Scientist: The target is a HIRAN domain-containing protein from an Alphaproteobacteria bacterium: MPLDSAILTRVTHLRISDRLYPIDSYEQASVMFRAALGAWDGPLDAVVDAALCDADGHELGYVSRSGHCWIGRRAASHGICVYAPET

The starting nanobody, numbered sequentially along its chain, is: EVQLVESGGGLVQPGGSLRLSCAASGGTSSSNYMGWFRQAPGKEREFVAAIYLGSGVTAYADSVKGRFTISADNSKNTAYLQMNSLKPEDTAVYYCAKFGNDGNFDWGQGTLVTVSS

Predicted starting complex, target first:
Amino acid sequence: MPLDSAILTRVTHLRISDRLYPIDSYEQASVMFRAALGAWDGPLDAVVDAALCDADGHELGYVSRSGHCWIGRRAASHGICVYAPET
Amino acid sequence: EVQLVESGGGLVQPGGSLRLSCAASGGTSSSNYMGWFRQAPGKEREFVAAIYLGSGVTAYADSVKGRFTISADNSKNTAYLQMNSLKPEDTAVYYCAKFGNDGNFDWGQGTLVTVSS
Repeated sequence: MPLDSAILTRVTHLRISDRLYPIDSYEQASVMFRAALGAWDGPLDAVVDAALCDADGHELGYVSRSGHCWIGRRAASHGICVYAPET
Repeated sequence: EVQLVESGGGLVQPGGSLRLSCAASGGTSSSNYMGWFRQAPGKEREFVAAIYLGSGVTAYADSVKGRFTISADNSKNTAYLQMNSLKPEDTAVYYCAKFGNDGNFDWGQGTLVTVSS
């Protein structure tokens, strides 16, 4: 099913932990989160996926540890993959 | 396994510039990202800049945005970090990394950058 285009245009930031980072694209968000994992000094099972947010920090989607970007919920989810890095 | 060799570090005055290089050899094509990280004395390692080798899309830490530029030459398996307008707080050991979607990181030995008058 197509996503509501208004939701897709609302994604403007990536939240990692408690900081918001402006993004120009889902690919950039994927690159940024993948790189941030390299600086992570905690256990990997405690790593929180990064959130795709609007300008007010409202979560609309997420970036997984593999770099995939999703719009929708994180769970064993039926969200829409809007970016998949090449393998 | 990938071997990474950094070069280009040194002593520079505030406001100066340095260009770091990171040559990658060995390893597999599944590692599609290269990046730079740094660690100052007494601090945790922090992300500086990264580039996706497929498309060339880049990402930067806020503290370096507008001053540092990451680039890559895929024909030479080399990433570069152009560092302009250097500040004393940029003093750190800079590490190159090559990484993929599997979460594994290959790290270089590090190159020291000292920004001091």

All structures and binding effects here are a model's predictions, plausible at best, and none is measured.

The first step is F105→R, in CDR3. What happens?

Colleague: The predicted effect is strongly negative. The binder's F105 lies against L37 and G38 in a target helix, and with arginine the nanobody has no reliable placement. Glycine leaves the helix backbone exposed, a surface that probably suits a flat ring better than a flexible, charged chain.

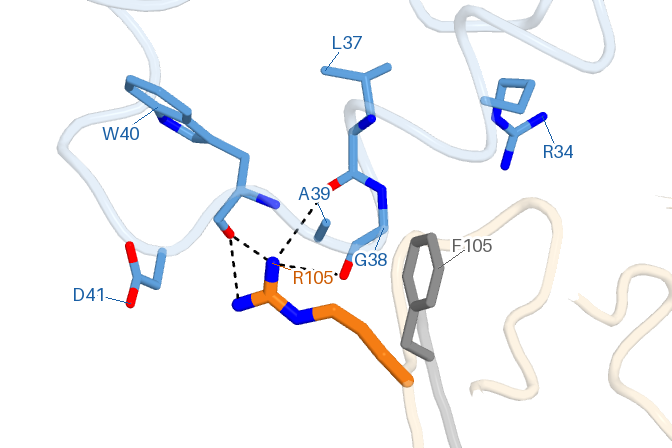
F105→R near target residues L37, G38 and D41, with the old side chain gray, the new one orange and the target's residues blue. Here and below, any dashes link polar atoms that lie close in one sampled model; the text follows the consensus of the predictions, so the two can differ.

Scientist: What about G100→M, in the same loop?

Colleague: That is predicted to weaken binding greatly. The backbone of G100 hydrogen-bonds to the target's R34, while the methionine variant finds no convincing position. Glycine can adopt backbone angles that other residues resist, and the loop may need that freedom.

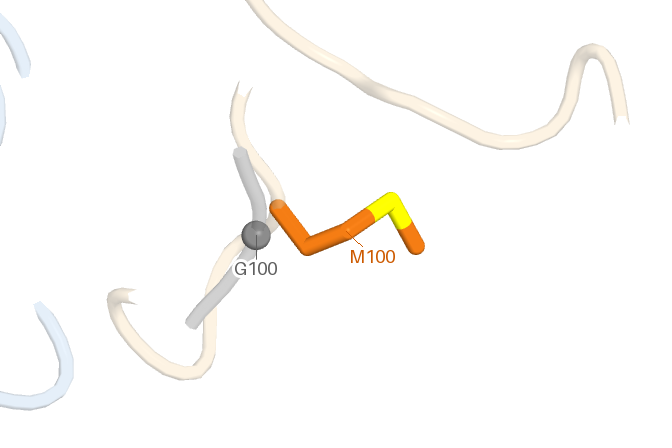
G100→M, with no target residue close enough to be drawn.

Scientist: And its neighbor, F99→V?

Colleague: The modelled interface deteriorates sharply. F99 rests on the target's R34 and A35, and with valine the docking becomes uncertain. Valine is still hydrophobic, but presumably too short to cover that stretch of helix.

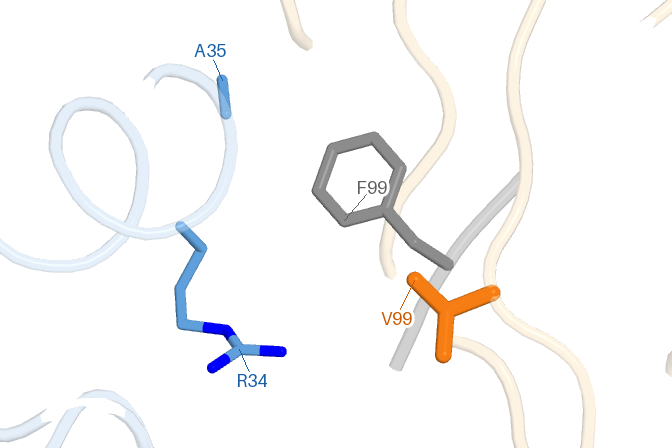
F99→V, laid onto the earlier design's pose, beside target residues R34 and A35.

Scientist: In CDR1, how does Y33→L fare?

Colleague: It is predicted to be highly deleterious. Y33 presses against the target's V31 and R34, and no dependable complex emerges with leucine. A tyrosine ring can meet both a valine and the long stem of an arginine, which a shorter, branched chain may not manage.

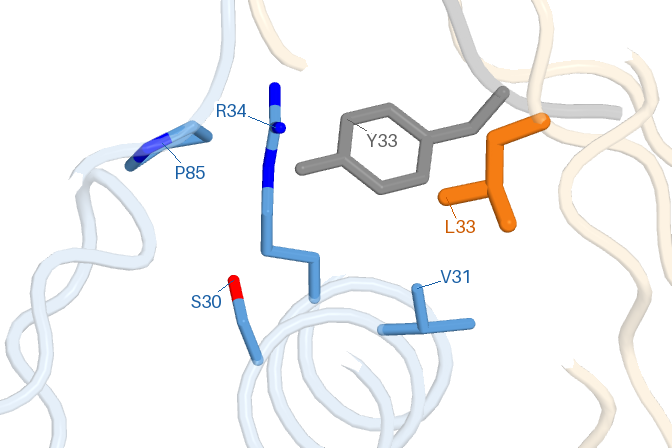
Y33→L near target residues V31 and R34.

Scientist: Does a polar residue there, Y33→Q, behave differently?

Colleague: Its predicted effect is also very negative. The contacts with the target's V31 and R34 again give way to an uncertain arrangement. Since neither a nonpolar nor a polar substitute serves, I infer that the ring's size and shape matter.

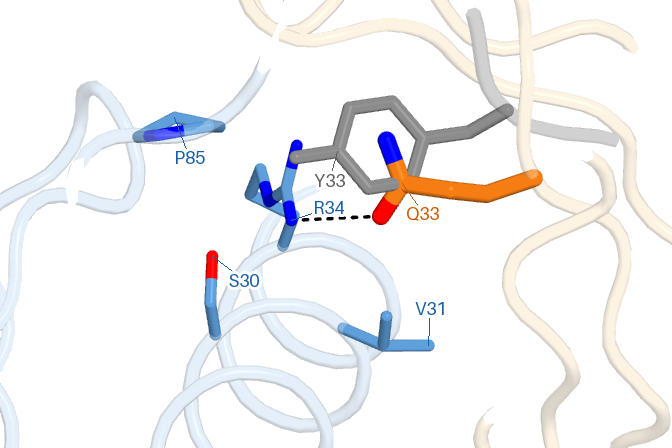
Y33→Q near target residues V31 and R34.

Scientist: What does Y52→R do in CDR2?

Colleague: It is predicted to strengthen binding substantially, and this design becomes the template. Tyrosine leans on the target's V31 and hydrogen-bonds to the backbone of E86. Arginine keeps that bond and trades the V31 contact for a hydrogen bond to the target's Y83. A long, positive hydrogen-bond donor plausibly suits a site flanked by the acidic E27 and E86, although no salt bridge appears in this model.

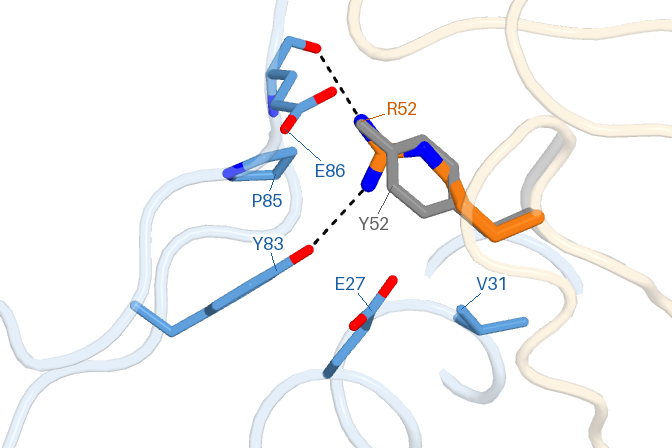
Y52→R among target residues E27, V31, Y83 and E86.

Scientist: With R52 in the template, what comes of F105→L?

Colleague: A large loss in predicted binding. Phenylalanine covers the target's L37 and G38, whereas the leucine variant cannot be placed with confidence. Leucine carries no charge, so arginine's charge is unlikely to be the whole explanation for the earlier result.

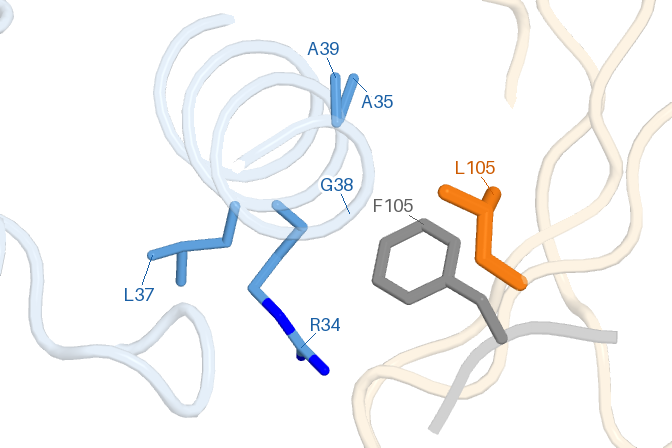
F105→L near target residues L37 and G38.

Scientist: How about N32→Y, in CDR1?

Colleague: The modelled interface gets much worse. N32 only grazes the target's E86 and T87, yet tyrosine leaves the complex poorly defined. Such light contacts don't explain the result, though the ring might crowd that target loop or reshape CDR1.

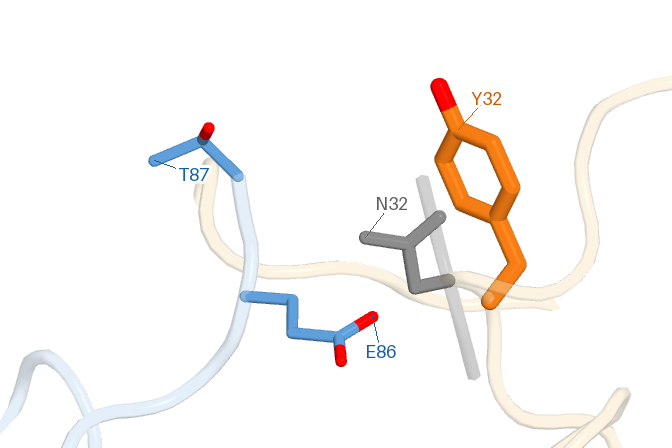
N32→Y beside target residues E86 and T87.

Scientist: Back in CDR3, what is the effect of F99→S?

Colleague: Strongly negative, by the prediction. The ring that sits against the target's R34 and A35 is gone, and no clear binding mode remains. Small, polar serine probably leaves that surface uncovered.

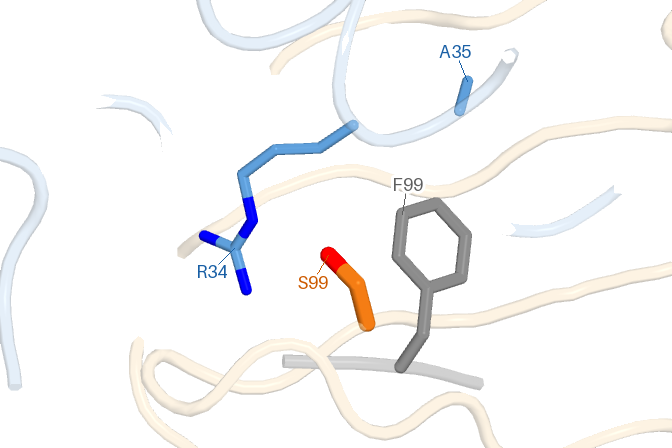
F99→S beside target residues R34 and A35.

Scientist: And an acidic side chain, F99→D?

Colleague: This mutation is predicted to weaken binding severely. Aspartate could in principle pair with the target's R34, but no trustworthy docking replaces phenylalanine's contacts with R34 and A35. A neighboring arginine can offer a surface to rest on without inviting an acid.

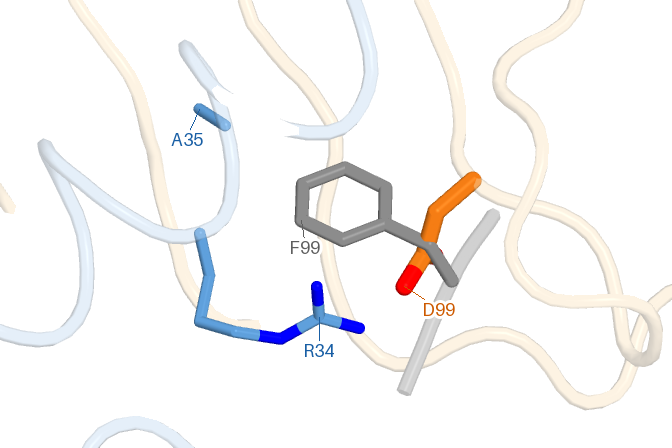
F99→D beside target residues R34 and A35.

Scientist: Where does V57→H, in CDR2, lead?

Colleague: To a major deterioration of the modelled interface. V57 nestles against the target's E27, Q28 and V31, and with histidine the nanobody's position is in doubt. A larger, more polar ring may fit poorly so close to the helix.

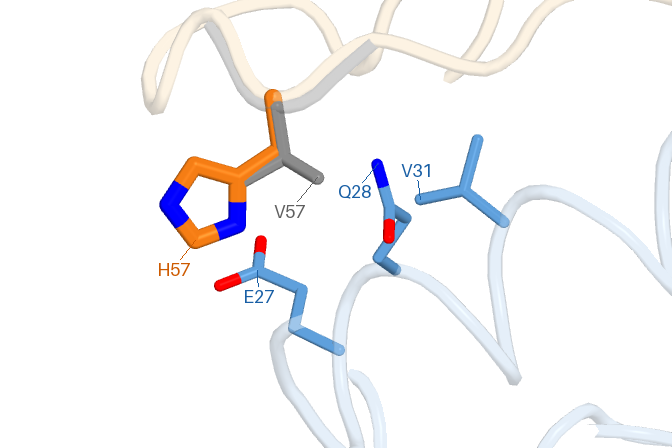
V57→H, laid onto the earlier design's pose, near target residues E27, Q28 and V31.

Scientist: The next step is G54→S, also in CDR2. What changes?

Colleague: It is predicted to be beneficial, so the template now carries both R52 and S54. Glycine has no consistent contact with the target, and serine merely brushes its E86. The gains lie elsewhere: the binder's R52 forms a salt bridge with the target's E27, and both R52 and the binder's A59 settle against target V31. Serine is less flexible than glycine, so it may steady the loop in a shape that favors these contacts.

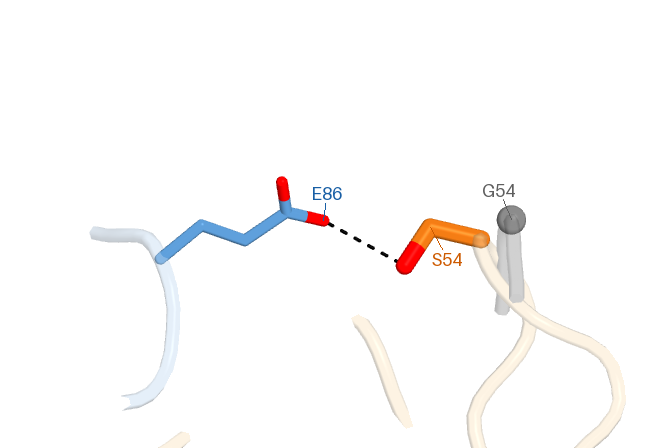
G54→S beside target residue E86.

Scientist: On that template, what does V57→N do?

Colleague: The predicted effect is heavily negative. Valine's fit against the target's E27, Q28 and V31 is lost, with no credible alternative. Asparagine is close to valine in size, so bulk alone seems an unlikely explanation. Together with histidine, it suggests a need for a compact, nonpolar side chain.

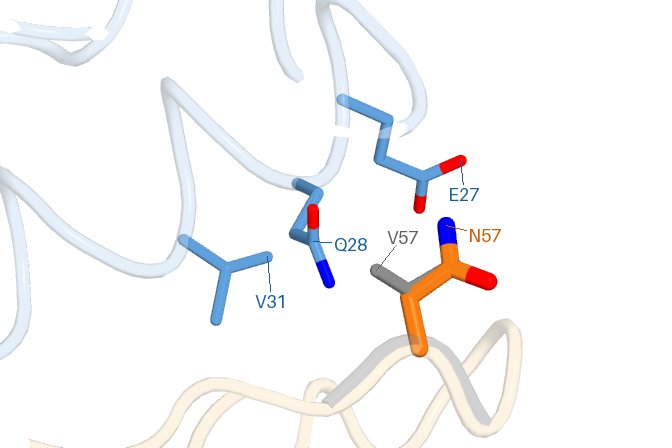
V57→N, laid onto the earlier design's pose, near target residues E27, Q28 and V31.

Scientist: What if one basic residue replaces another, R52→K?

Colleague: That is predicted to be about neutral, and the template keeps arginine. Lysine retains the salt bridge to the target's E27 and the contact with V31, adding a salt bridge to E86 and a hydrogen bond to Y83. Meanwhile, the binder's A59 loses touch with target V31. The new polar contacts bring no net gain, and either long, positive side chain appears to serve.

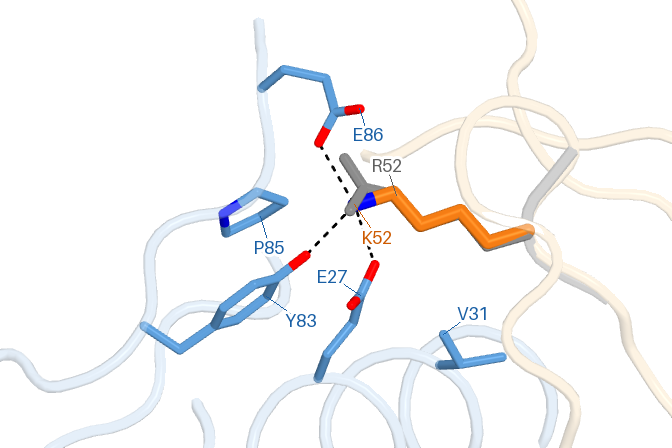
R52→K among target residues E27, V31, Y83 and E86.

Scientist: How does F105→M turn out in CDR3?

Colleague: The modelled interface deteriorates badly. Phenylalanine's contacts with the target's L37 and G38 give way to an unresolved placement, even though methionine is large, nonpolar and adaptable. Like arginine and leucine, it lacks an aromatic ring, which is probably what this patch favors.

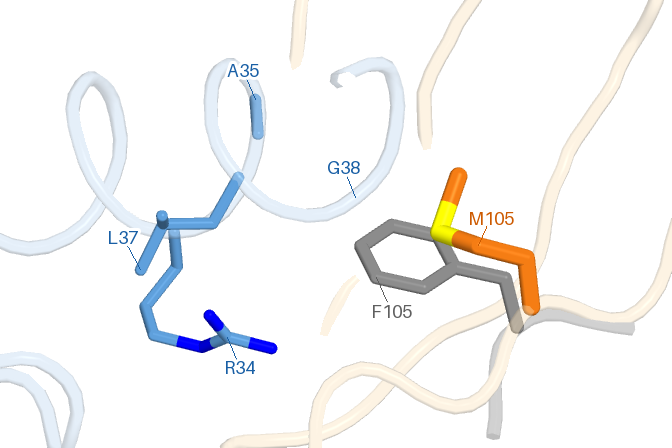
F105→M near target residues L37 and G38.

Scientist: And S55→Y, in CDR2?

Colleague: The prediction is for much weaker binding. S55 hydrogen-bonds to the target's E27, while the tyrosine variant has no well-supported position. Tyrosine also has a hydroxyl, but holds it much farther from the backbone, probably too far to make the same bond.

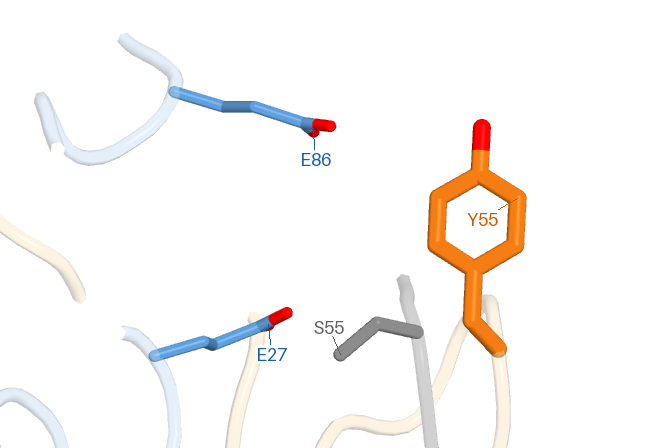
S55→Y near target residues E27 and E86.

Scientist: What about adding a hydroxyl in CDR3, with F99→Y?

Colleague: It is predicted to be deleterious, though less so than the other mutations at this position, and F99 stays. Tyrosine still lies against the target's R34 and A35, but the binder's N101 loses its contact with target P85. The ring seems to preserve the docking, while the hydroxyl may nudge the loop.

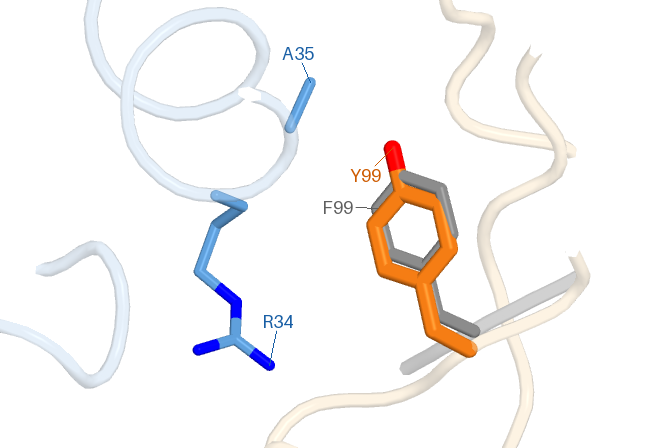
F99→Y beside target residues R34 and A35.

Scientist: Which design is best overall?

Colleague: The one with Y52→R + G54→S. Its predicted binding is far better than the starting nanobody's, although confidence in the interface is only moderate. Its sequence is: EVQLVESGGGLVQPGGSLRLSCAASGGTSSSNYMGWFRQAPGKEREFVAAIRLSSGVTAYADSVKGRFTISADNSKNTAYLQMNSLKPEDTAVYYCAKFGNDGNFDWGQGTLVTVSS

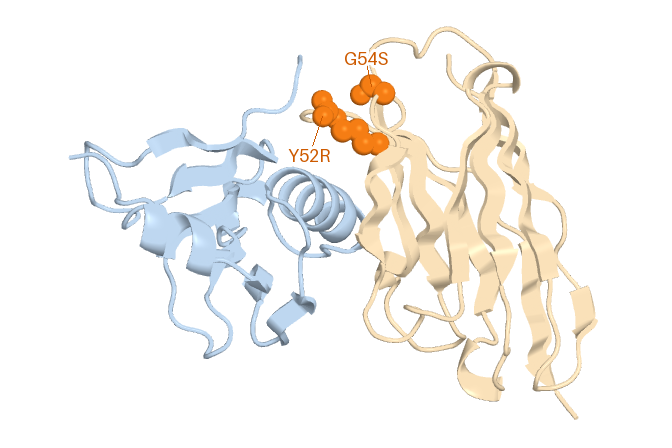
The whole final complex, with the target pale blue, the binder pale orange and the side chains that differ from the start as orange spheres.

Scientist: So what does this target want from a binder?

Colleague: The predictions favor close cover of the target's helical face from E27 to A39, largely by aromatic rings. The binder's Y33 meets V31, F99 meets R34 and A35, and F105 meets L37 and G38. Framework residues F37, F47 and W107 also lie against that face, though no mutation tests them.

Near the target's E27, they favor a long, positive side chain at binder position 52, either arginine or lysine. Beside it, they prefer serine over glycine at 54, a short hydrogen-bonding serine at 55 and a compact, nonpolar valine at 57. In CDR3, they favor keeping G100, whose backbone bonds to the target's R34, and a loop shape that lets N101 reach target P85 and E86.

They argue against giving up the rings at binder positions 33, 99 and 105, even for hydrophobic substitutes, and against an added hydroxyl at 99. Polar replacements at 57 and bulky side chains at 32, 55 or 100 are also predicted to weaken binding.